Mutating a nanobody against a Bacillales ABM domain-containing protein

The target was an ABM domain-containing protein from Bacillales: MTNLVNNAILKAKAGHEEQLKAELVKMLEPSRNESGCIQYTLHESIEPGVFVFYEIWEDEAALEFHMNTPHFKSYRENIASLVDSREAFRLHKVEQ

The starting binder was this nanobody: QVQLVETGGGLVQPGGSLRLSCTASGFTVYKHGMNWVRQAPGKGLEWLSRIFGHTDITKYADSVKGRFTISRDNAKNTLYLQMNSLQPDDTAVYFCARRGAPGPGRIEGLASWGQGTQVTVSS

In silico complex, binder last:
């Protein structure tokens, strides 16, 4: 199997940008400590209020485990009132 | 049958170097997350390093970063740990282990373990 890339894109509700960012930052260390996590990086867009998680997982089972952790569930609950939208895409790297 | 056999331990003086080997049978090392873990006398398990399956990406514990290097030789189906600048605090039994099921931490979900090799750093 190949490594799995996941991008999660979050748009904050107006006025909730800093609150959303604070919640997203809490995900970094617990996710990076998961045994199947190769990379877990949070980016803030130059467009205000848009954030992207860039994630690389060893395999699909690692991402499925991540989505069932207590820290993942807490984050989804805590951001529900802070976001306009959240989308996630499971991706494979396109090689040259 | 999955087996991991560590070799290369021994007695070394402070500041010295040692290379541990972990020869695998029953599976292909390249296809799995492979790890080094140690247990010092009277202490719990300490995760040291991982090389991920299907890639050369590595991670290290802060305690060994810059001194230890994990690598593998796919032709020999062997994992290595190069240990430099060894100090008495590095005295431990060193284990290699394969990632099994995903887990919440770096040691949880490690499955197949070797029996360990002793490293003693003494002046």
């Amino acid at each position: 199997m190949t490594n799995l890339v996941n991008n999660a894109i979050l748009k904050a509700k107006a006025g909730h940008e800093e609150q959303l960012k604070a919640e997203l930052v809490k995900m970094l260390e617990p996710s990076r400590n998961e045994s199947g996590c190769i990379q877990y990086t949070l980016h803030e867009s130059i467009e205000p209020g848009v954030f992207v998680f860039y994630e690389i997982w060893e395999d699909e089972a690692a991402l499925e485990f991540h989505m069932n952790t207590p820290h993942f569930k807490s984050y989804r609950e805590n951001i529900a009132s802070l976001v306009d939208s959240r989308e996630a895409f499971r991706l494979h790297k396109v090689e040259q | 049958q999955v087996q991991l056999v560590e070799t290369g331990g021994g007695l070394v003086q402070p500041g010295g170097s040692l290379r541990l080997s972990c020869t695998a049978s029953g599976f292909t090392v390249y296809k799995h997350g492979m790890n080094w873990v140690r247990q010092a006398p009277g202490k719990g398990l300490e995760w040291l390093s991982r090389i991920f399956g299907h890639t050369d990406i590595t991670k290290y514990a802060d305690s060994v970063k810059g001194r230890f290097t994990i690598s593998r030789d796919n032709a020999k189906n062997t994992l290595y740990l190069q240990m430099n600048s060894l100090q008495p605090d590095d005295t431990a039994v060193y284990f290699c282990a394969r990632r099994g099921a995903p887990g919440p931490g770096r040691i949880e979900g490690l499955a197949s373990w070797g029996q360990g090799t002793q490293v003693t750093v003494s002046s």

All structures and effects on binding described here were computed, not measured.

The first candidate put A101N+P104Y+R106Y into CDR3. Binder A101 had grazed target S35, P104 had rested on target F65, and R106 had hydrogen-bonded to target N33. With these mutations, the binder was expected to bind about as tightly as before. Y104 reached beyond target F65 to T69 and P70, but Y106 only lay against target N33, and binder F52 lost contact with target E58. Gains and losses may have cancelled. The starting sequence remained the template, the best design so far and the basis of the next candidate.

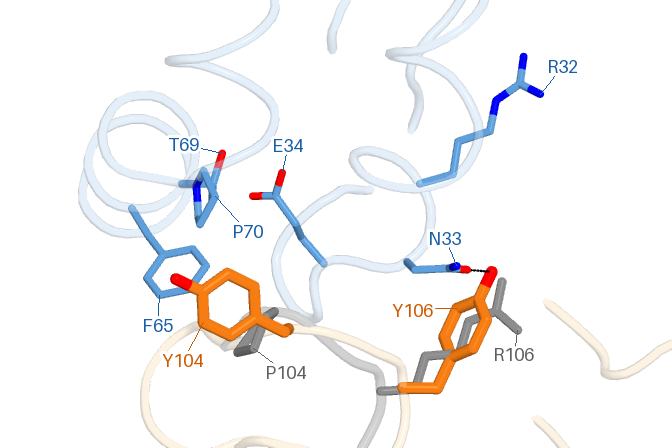
P104Y+R106Y near target N33, F65, T69 and P70, with old side chains gray, new ones orange and target residues blue. Each close-up shows one of several predicted models, with close polar atoms joined by dashes; the text goes by what most predictions agree on, which may be fewer bonds.

H54K+K59R+R99N spanned CDR2 and CDR3. H54 and K59 had hydrogen-bonded to the backbones of target M1 and C37, respectively, while R99 had formed salt bridges with target E58 and D59. As for predicted binding, this candidate roughly matched the template, which was kept. K54 lay against target M1, R59 bonded to the backbone of target I38, and N99 hydrogen-bonded to target S35 and E58. Binder G33 and G53 lost their backbone bonds to target E58. A neutral polar side chain at 99 apparently could stand in for arginine, at least in this combination.

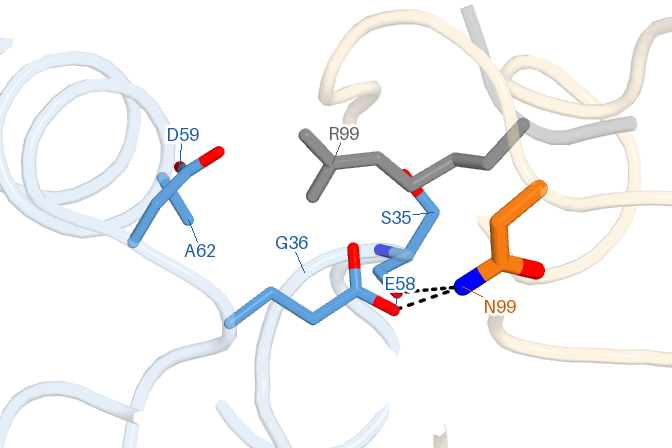
R99N beside target S35, E58 and D59.

K59G+R99I replaced the lysine bonded to target C37 and the arginine paired with target E58 and D59. After these mutations, the binder was predicted to bind far more loosely. It could not be placed reliably on the target, so no new contacts could be read. Neither replacement has a side chain able to hydrogen-bond, which may explain the contrast with R59 and N99.

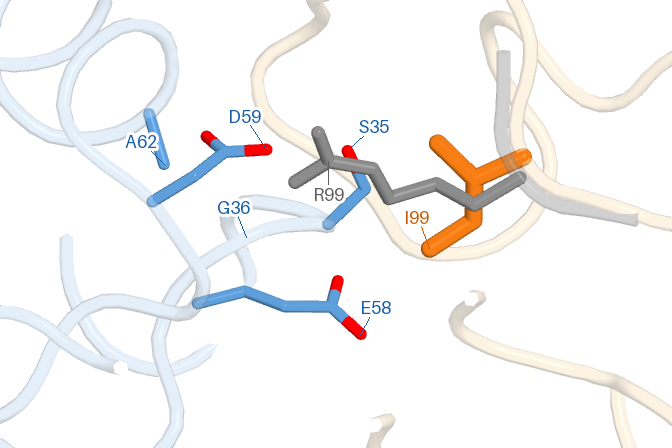
R99I laid onto the template's pose, near target S35, E58 and D59.

T55S+G105N+R106D altered the rim of the interface. T55 in CDR2 had brushed target N3, G105 in CDR3 had skimmed target N33, E34 and S35, and R106 had bonded to target N33. The predictions suggested that these mutations may make the binder more potent, and the candidate became the template. All three new residues touched the target only lightly, while binder K59 traded its bond to target C37 for one to the backbone of target R32. The contacts did not explain the gain.

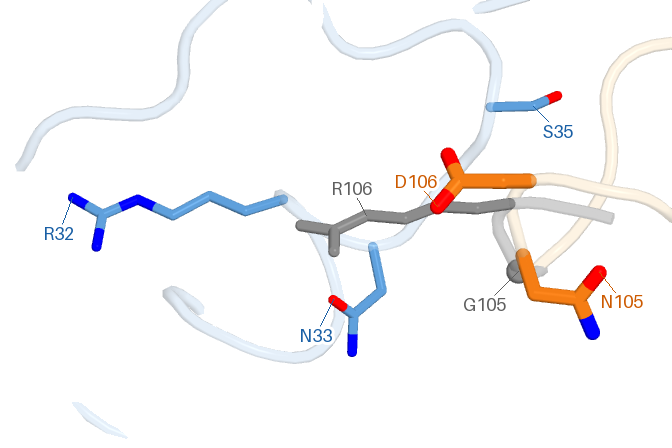
G105N+R106D beside target R32, N33 and S35.

R50N+K59E+D106E came next. In CDR2, R50 had lain against target S35 and K59 had bonded to target R32, whereas D106 in CDR3 had scarcely met the target. Our calculations indicated that the mutations strongly disfavored complex formation. No dependable binding geometry emerged. Backbone carbonyls accept hydrogen bonds from lysine and arginine, so losing both long donors, and adding negative charge near an acidic site, was a plausible cause.

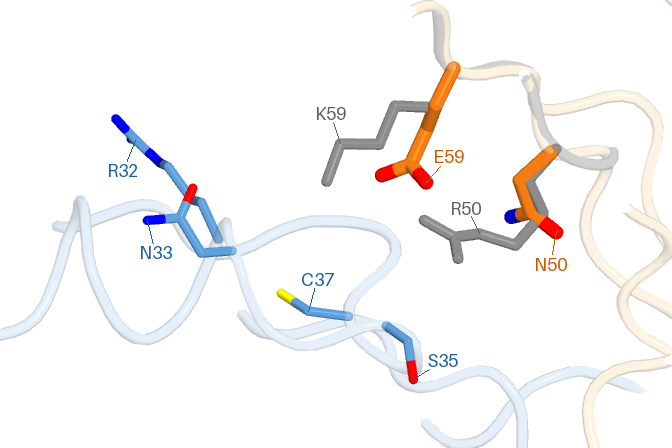
R50N+K59E laid onto the template's pose, near target R32, N33, S35 and C37.

I57D+D106G changed a CDR2 isoleucine that had leaned on target I38 and the aspartate loosely adjoining target N33 and S35. Carrying this pair, the binder was predicted to bind better than the template, and replaced it. D57 still rested on target I38, and G106 only grazed target N33. Aspartate is not an obvious partner for isoleucine, and no new contact accounted for the improvement.

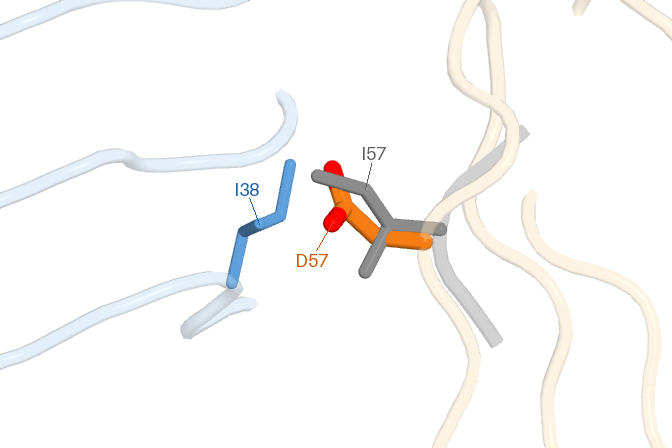
I57D beside target I38.

R50K+G53E+K59Y lay wholly in CDR2. R50 and K59 had bonded to the backbones of target S35 and R32, respectively, and the backbone of G53 to target N3 and E58. With these mutations, the binder was expected to bind much less tightly. Its position on the target became uncertain. A glutamate at 53 might be repelled by target E58 and D59, though changing the two donors could have mattered as much.

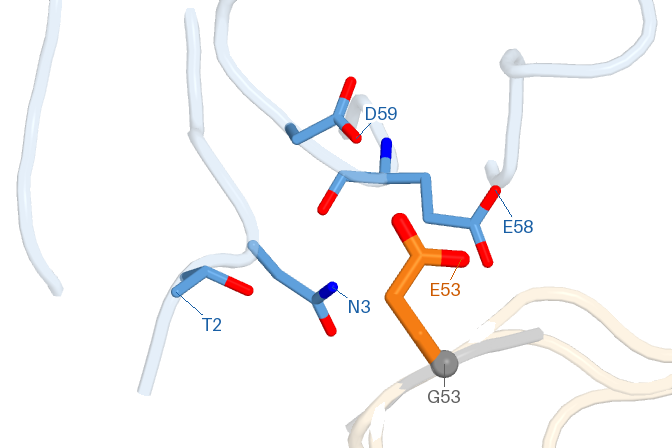
G53E laid onto the template's pose, near target N3, E58 and D59.

H32Y+G33K fell in CDR1, where H32 had brushed target E58 and the backbone of G33 had hydrogen-bonded to it. In terms of modelled binding, this candidate was far weaker than the template. It yielded no credible complex. Although lysine complements glutamate in charge, there may have been no room for it at 33, or the tyrosine may have shifted the loop.

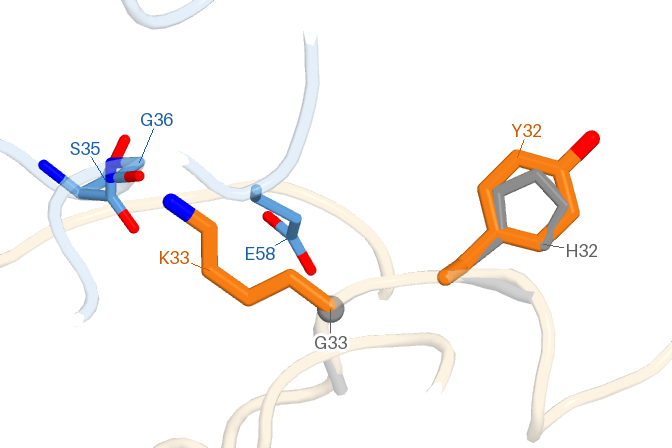
H32Y+G33K laid onto the template's pose, near target S35, G36 and E58.

P102T+G103K altered the middle of CDR3. P102 had nestled against target A61, A62 and F65, and G103 had bonded backbone to backbone with target S35. After the change, the binder was predicted to hold the target far more loosely. No trustworthy arrangement was found. Rigid proline and flexible glycine often shape a turn together, and replacing both could have disturbed the fit to the target's helix and loop.

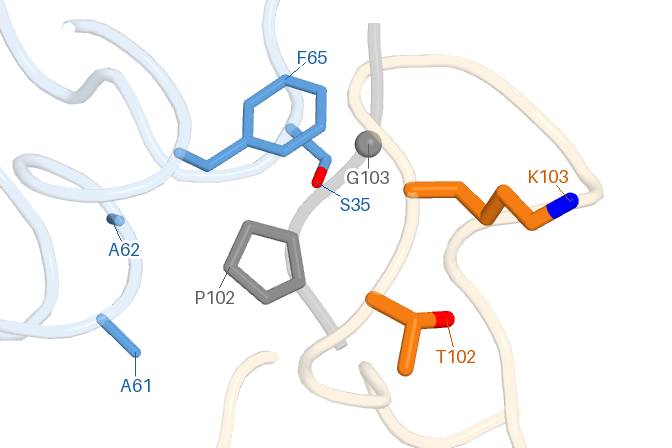
P102T+G103K laid onto the template's pose, near target S35, A61, A62 and F65.

G53Y+S55Y+G103Y replaced three small residues. The backbone of G53 had bonded to target N3 and E58, S55 had sat near target N3, and G103 had bonded to target S35. Modelling suggested that the tyrosines may render the binder far less potent than the template. The complex could not be modelled with confidence. The rings may have blocked the close approach that backbone hydrogen bonds require, but none could be blamed individually.

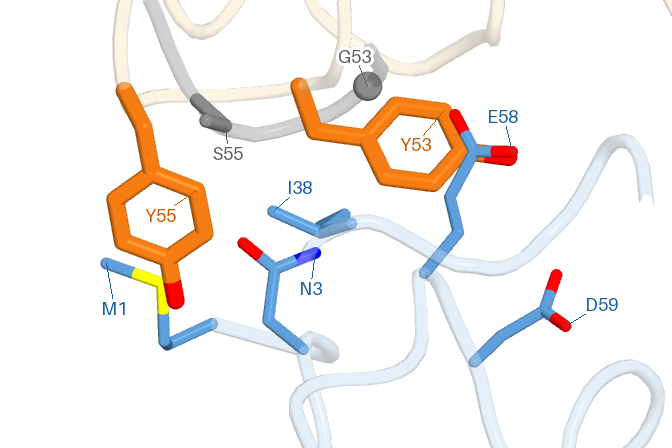
G53Y+S55Y laid onto the template's pose, near target M1, N3, I38 and E58.

K59R+G103H changed the residues bonded to the backbones of target R32 and S35, respectively. Our calculations indicated that the pair disfavored complex formation. Both new residues kept those bonds, but binder R50 lost its own to the backbone of target S35. Position 103 could thus accommodate a side chain, though perhaps at the cost of unsettling its neighbors, and a contribution from R59 could not be excluded.

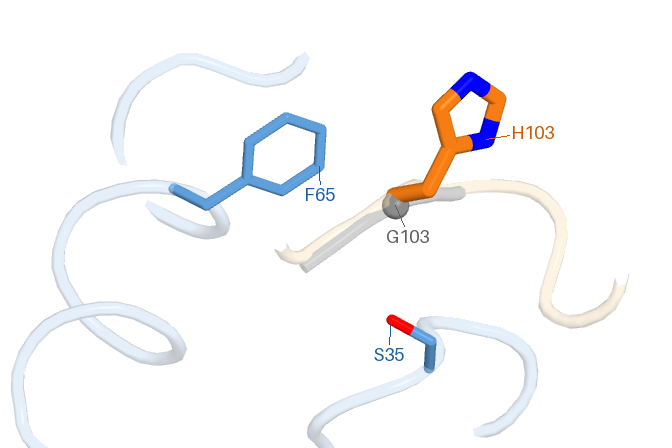
G103H beside target S35 and F65.

Y30G+G53K+H54Y spanned CDR1 and CDR2. Y30 had made no lasting target contact, G53 had bonded through its backbone to target N3 and E58, and H54 by now only skimmed target M1 and N3. Carrying these mutations, the binder was predicted to bind better, and it became the template. K53 kept the backbone bonds, lay along target E58 and D59, and formed a salt bridge with the latter. Y54 settled against target M1 and T2.

Nearby, S55 gained a hydrogen bond to target N3 and K59 met target I38, while G33 lost its bond to target E58 and R99 its bridge to target D59. A positive charge facing the acidic loop and a broader ring against the target's N-terminus probably helped, although their shares could not be separated. Position 53 evidently did not have to be glycine.

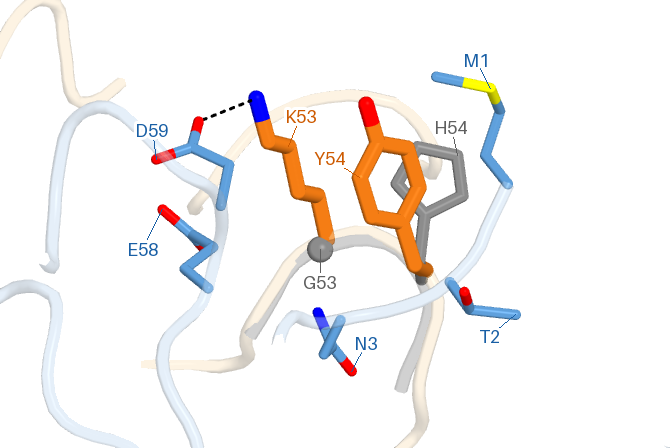
G53K+H54Y beside target M1, T2, N3, E58 and D59.

Y54F+R99Y+P102V changed the tyrosine on target M1 and T2, the arginine paired with target E58, and the proline on target A61, A62 and F65. With this set, the binder was expected to bind far less tightly. F54 no longer lay against target T2, nor V102 against target A61. Y99 hydrogen-bonded to target S35 and touched target E58, but without a salt bridge, and K59 moved from target I38 to the backbone of target E34. The new hydrogen bonds seemingly could not repay the lost charge pairing and packing.

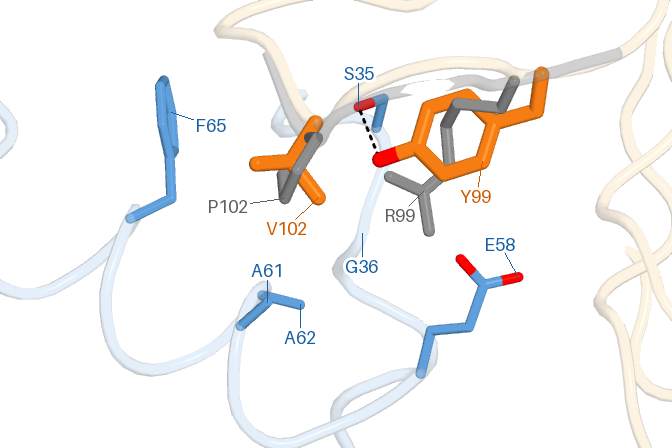
R99Y+P102V beside target S35, E58, A61, A62 and F65.

Y54H+N105G restored two starting residues. Y54 had covered target M1 and T2, while N105 had lightly touched target N33 and S35. As for computed binding, this candidate was much looser than the template. H54 rested on target M1 alone, and G105 remained peripheral. Losing target T2, as with F54, may have been costly, but N105 might also have supported the shape of CDR3 in a way the contacts did not show.

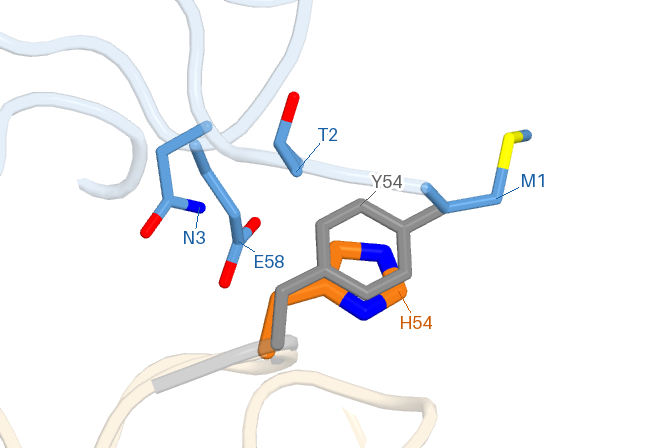
Y54H beside target M1, T2 and N3.

F52N+R99G+G103K reached the center of the site. F52 in CDR2 had spread across target G36, C37, I38 and E58, R99 had paired with target E58, and G103 had bonded to target S35. After these mutations, much looser binding was predicted. The binder found no reliable placement, plausibly because it had lost an aromatic surface and a charge partner while gaining bulk at 103.

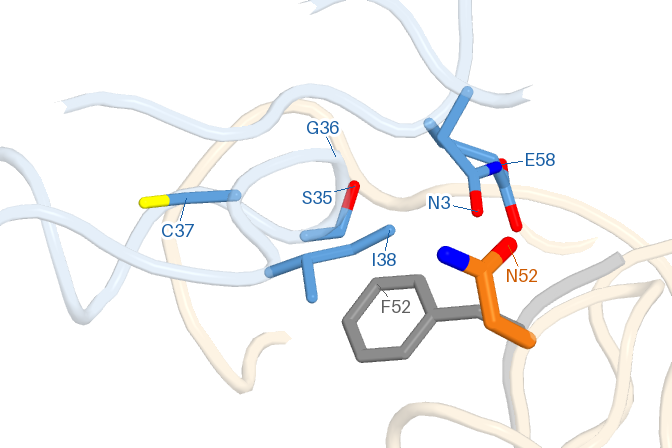
F52N laid onto the template's pose, near target G36, C37, I38 and E58.

F52S+P102W+G103L replaced the same phenylalanine, the proline against the target's helix, and the glycine bonded to target S35. The predictions suggested that this combination may leave the binder far less potent. No convincing complex was obtained. Hydrophobic bulk in CDR3 may have crowded a close-fitting turn, while serine would cover little of the target loop beneath F52.

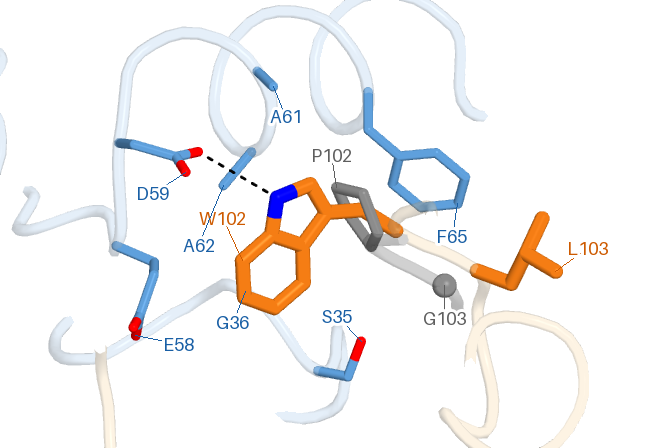
P102W+G103L with target S35, A61, A62 and F65.

G33R+R99E+P102G involved CDR1 and CDR3. G33 had only brushed target E58, R99 had formed a salt bridge with it, and P102 had fitted against target A61, A62 and F65. Our calculations indicated that these mutations heavily disfavored complex formation. The binding geometry was unresolved. Glutamate at 99 would face a like charge, glycine at 102 would give up the proline's packing, and arginine at 33 apparently could not compensate.

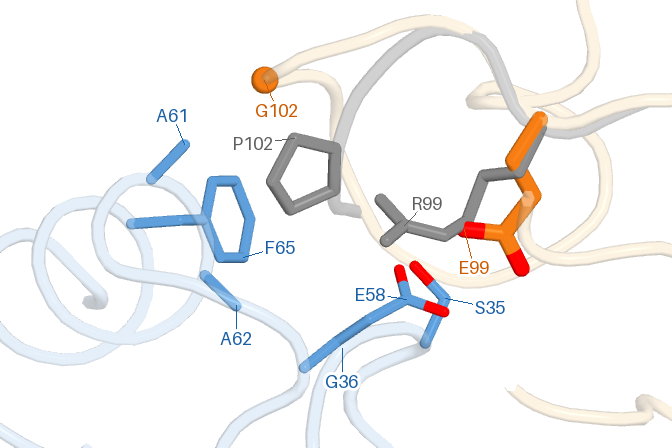
R99E+P102G laid onto the template's pose, near target E58, A61, A62 and F65.

The best design overall carried Y30G+G53K+H54Y+T55S+I57D+G105N+R106G. It was predicted to bind far better than the starting nanobody, with moderate confidence in its modelled interface.

Its sequence was: QVQLVETGGGLVQPGGSLRLSCTASGFTVGKHGMNWVRQAPGKGLEWLSRIFKYSDDTKYADSVKGRFTISRDNAKNTLYLQMNSLQPDDTAVYFCARRGAPGPNGIEGLASWGQGTQVTVSS

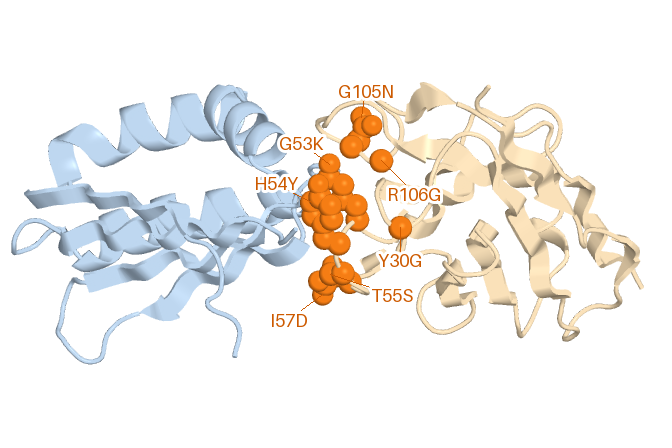
The whole final complex, with the target pale blue, the binder pale orange and side chains that differ from the start as orange spheres.

The predictions favored a binder that met target E58 and D59 with positive side chains, here R99 and K53, although asparagine at 99 was tolerated in one combination. Along target R32 to I38, they favored long hydrogen-bond donors at binder positions 50 and 59, an aromatic ring at 52, and glycine at 103 against target S35. Binder P102 and P104 supplied compact nonpolar contact with the helix bearing target F65, while Y54 and the small, polar S55 engaged the target's N-terminus. D57, N105 and G106 accompanied predicted gains without a clear structural reason.

The predictions disfavored combinations that put acidic residues at binder positions 53, 59 or 99, added bulk at 33 or 103, or gave up R50, F52, Y54 or P102. Because every candidate carried several mutations, these preferences were inferred from combinations and were not established for any position alone.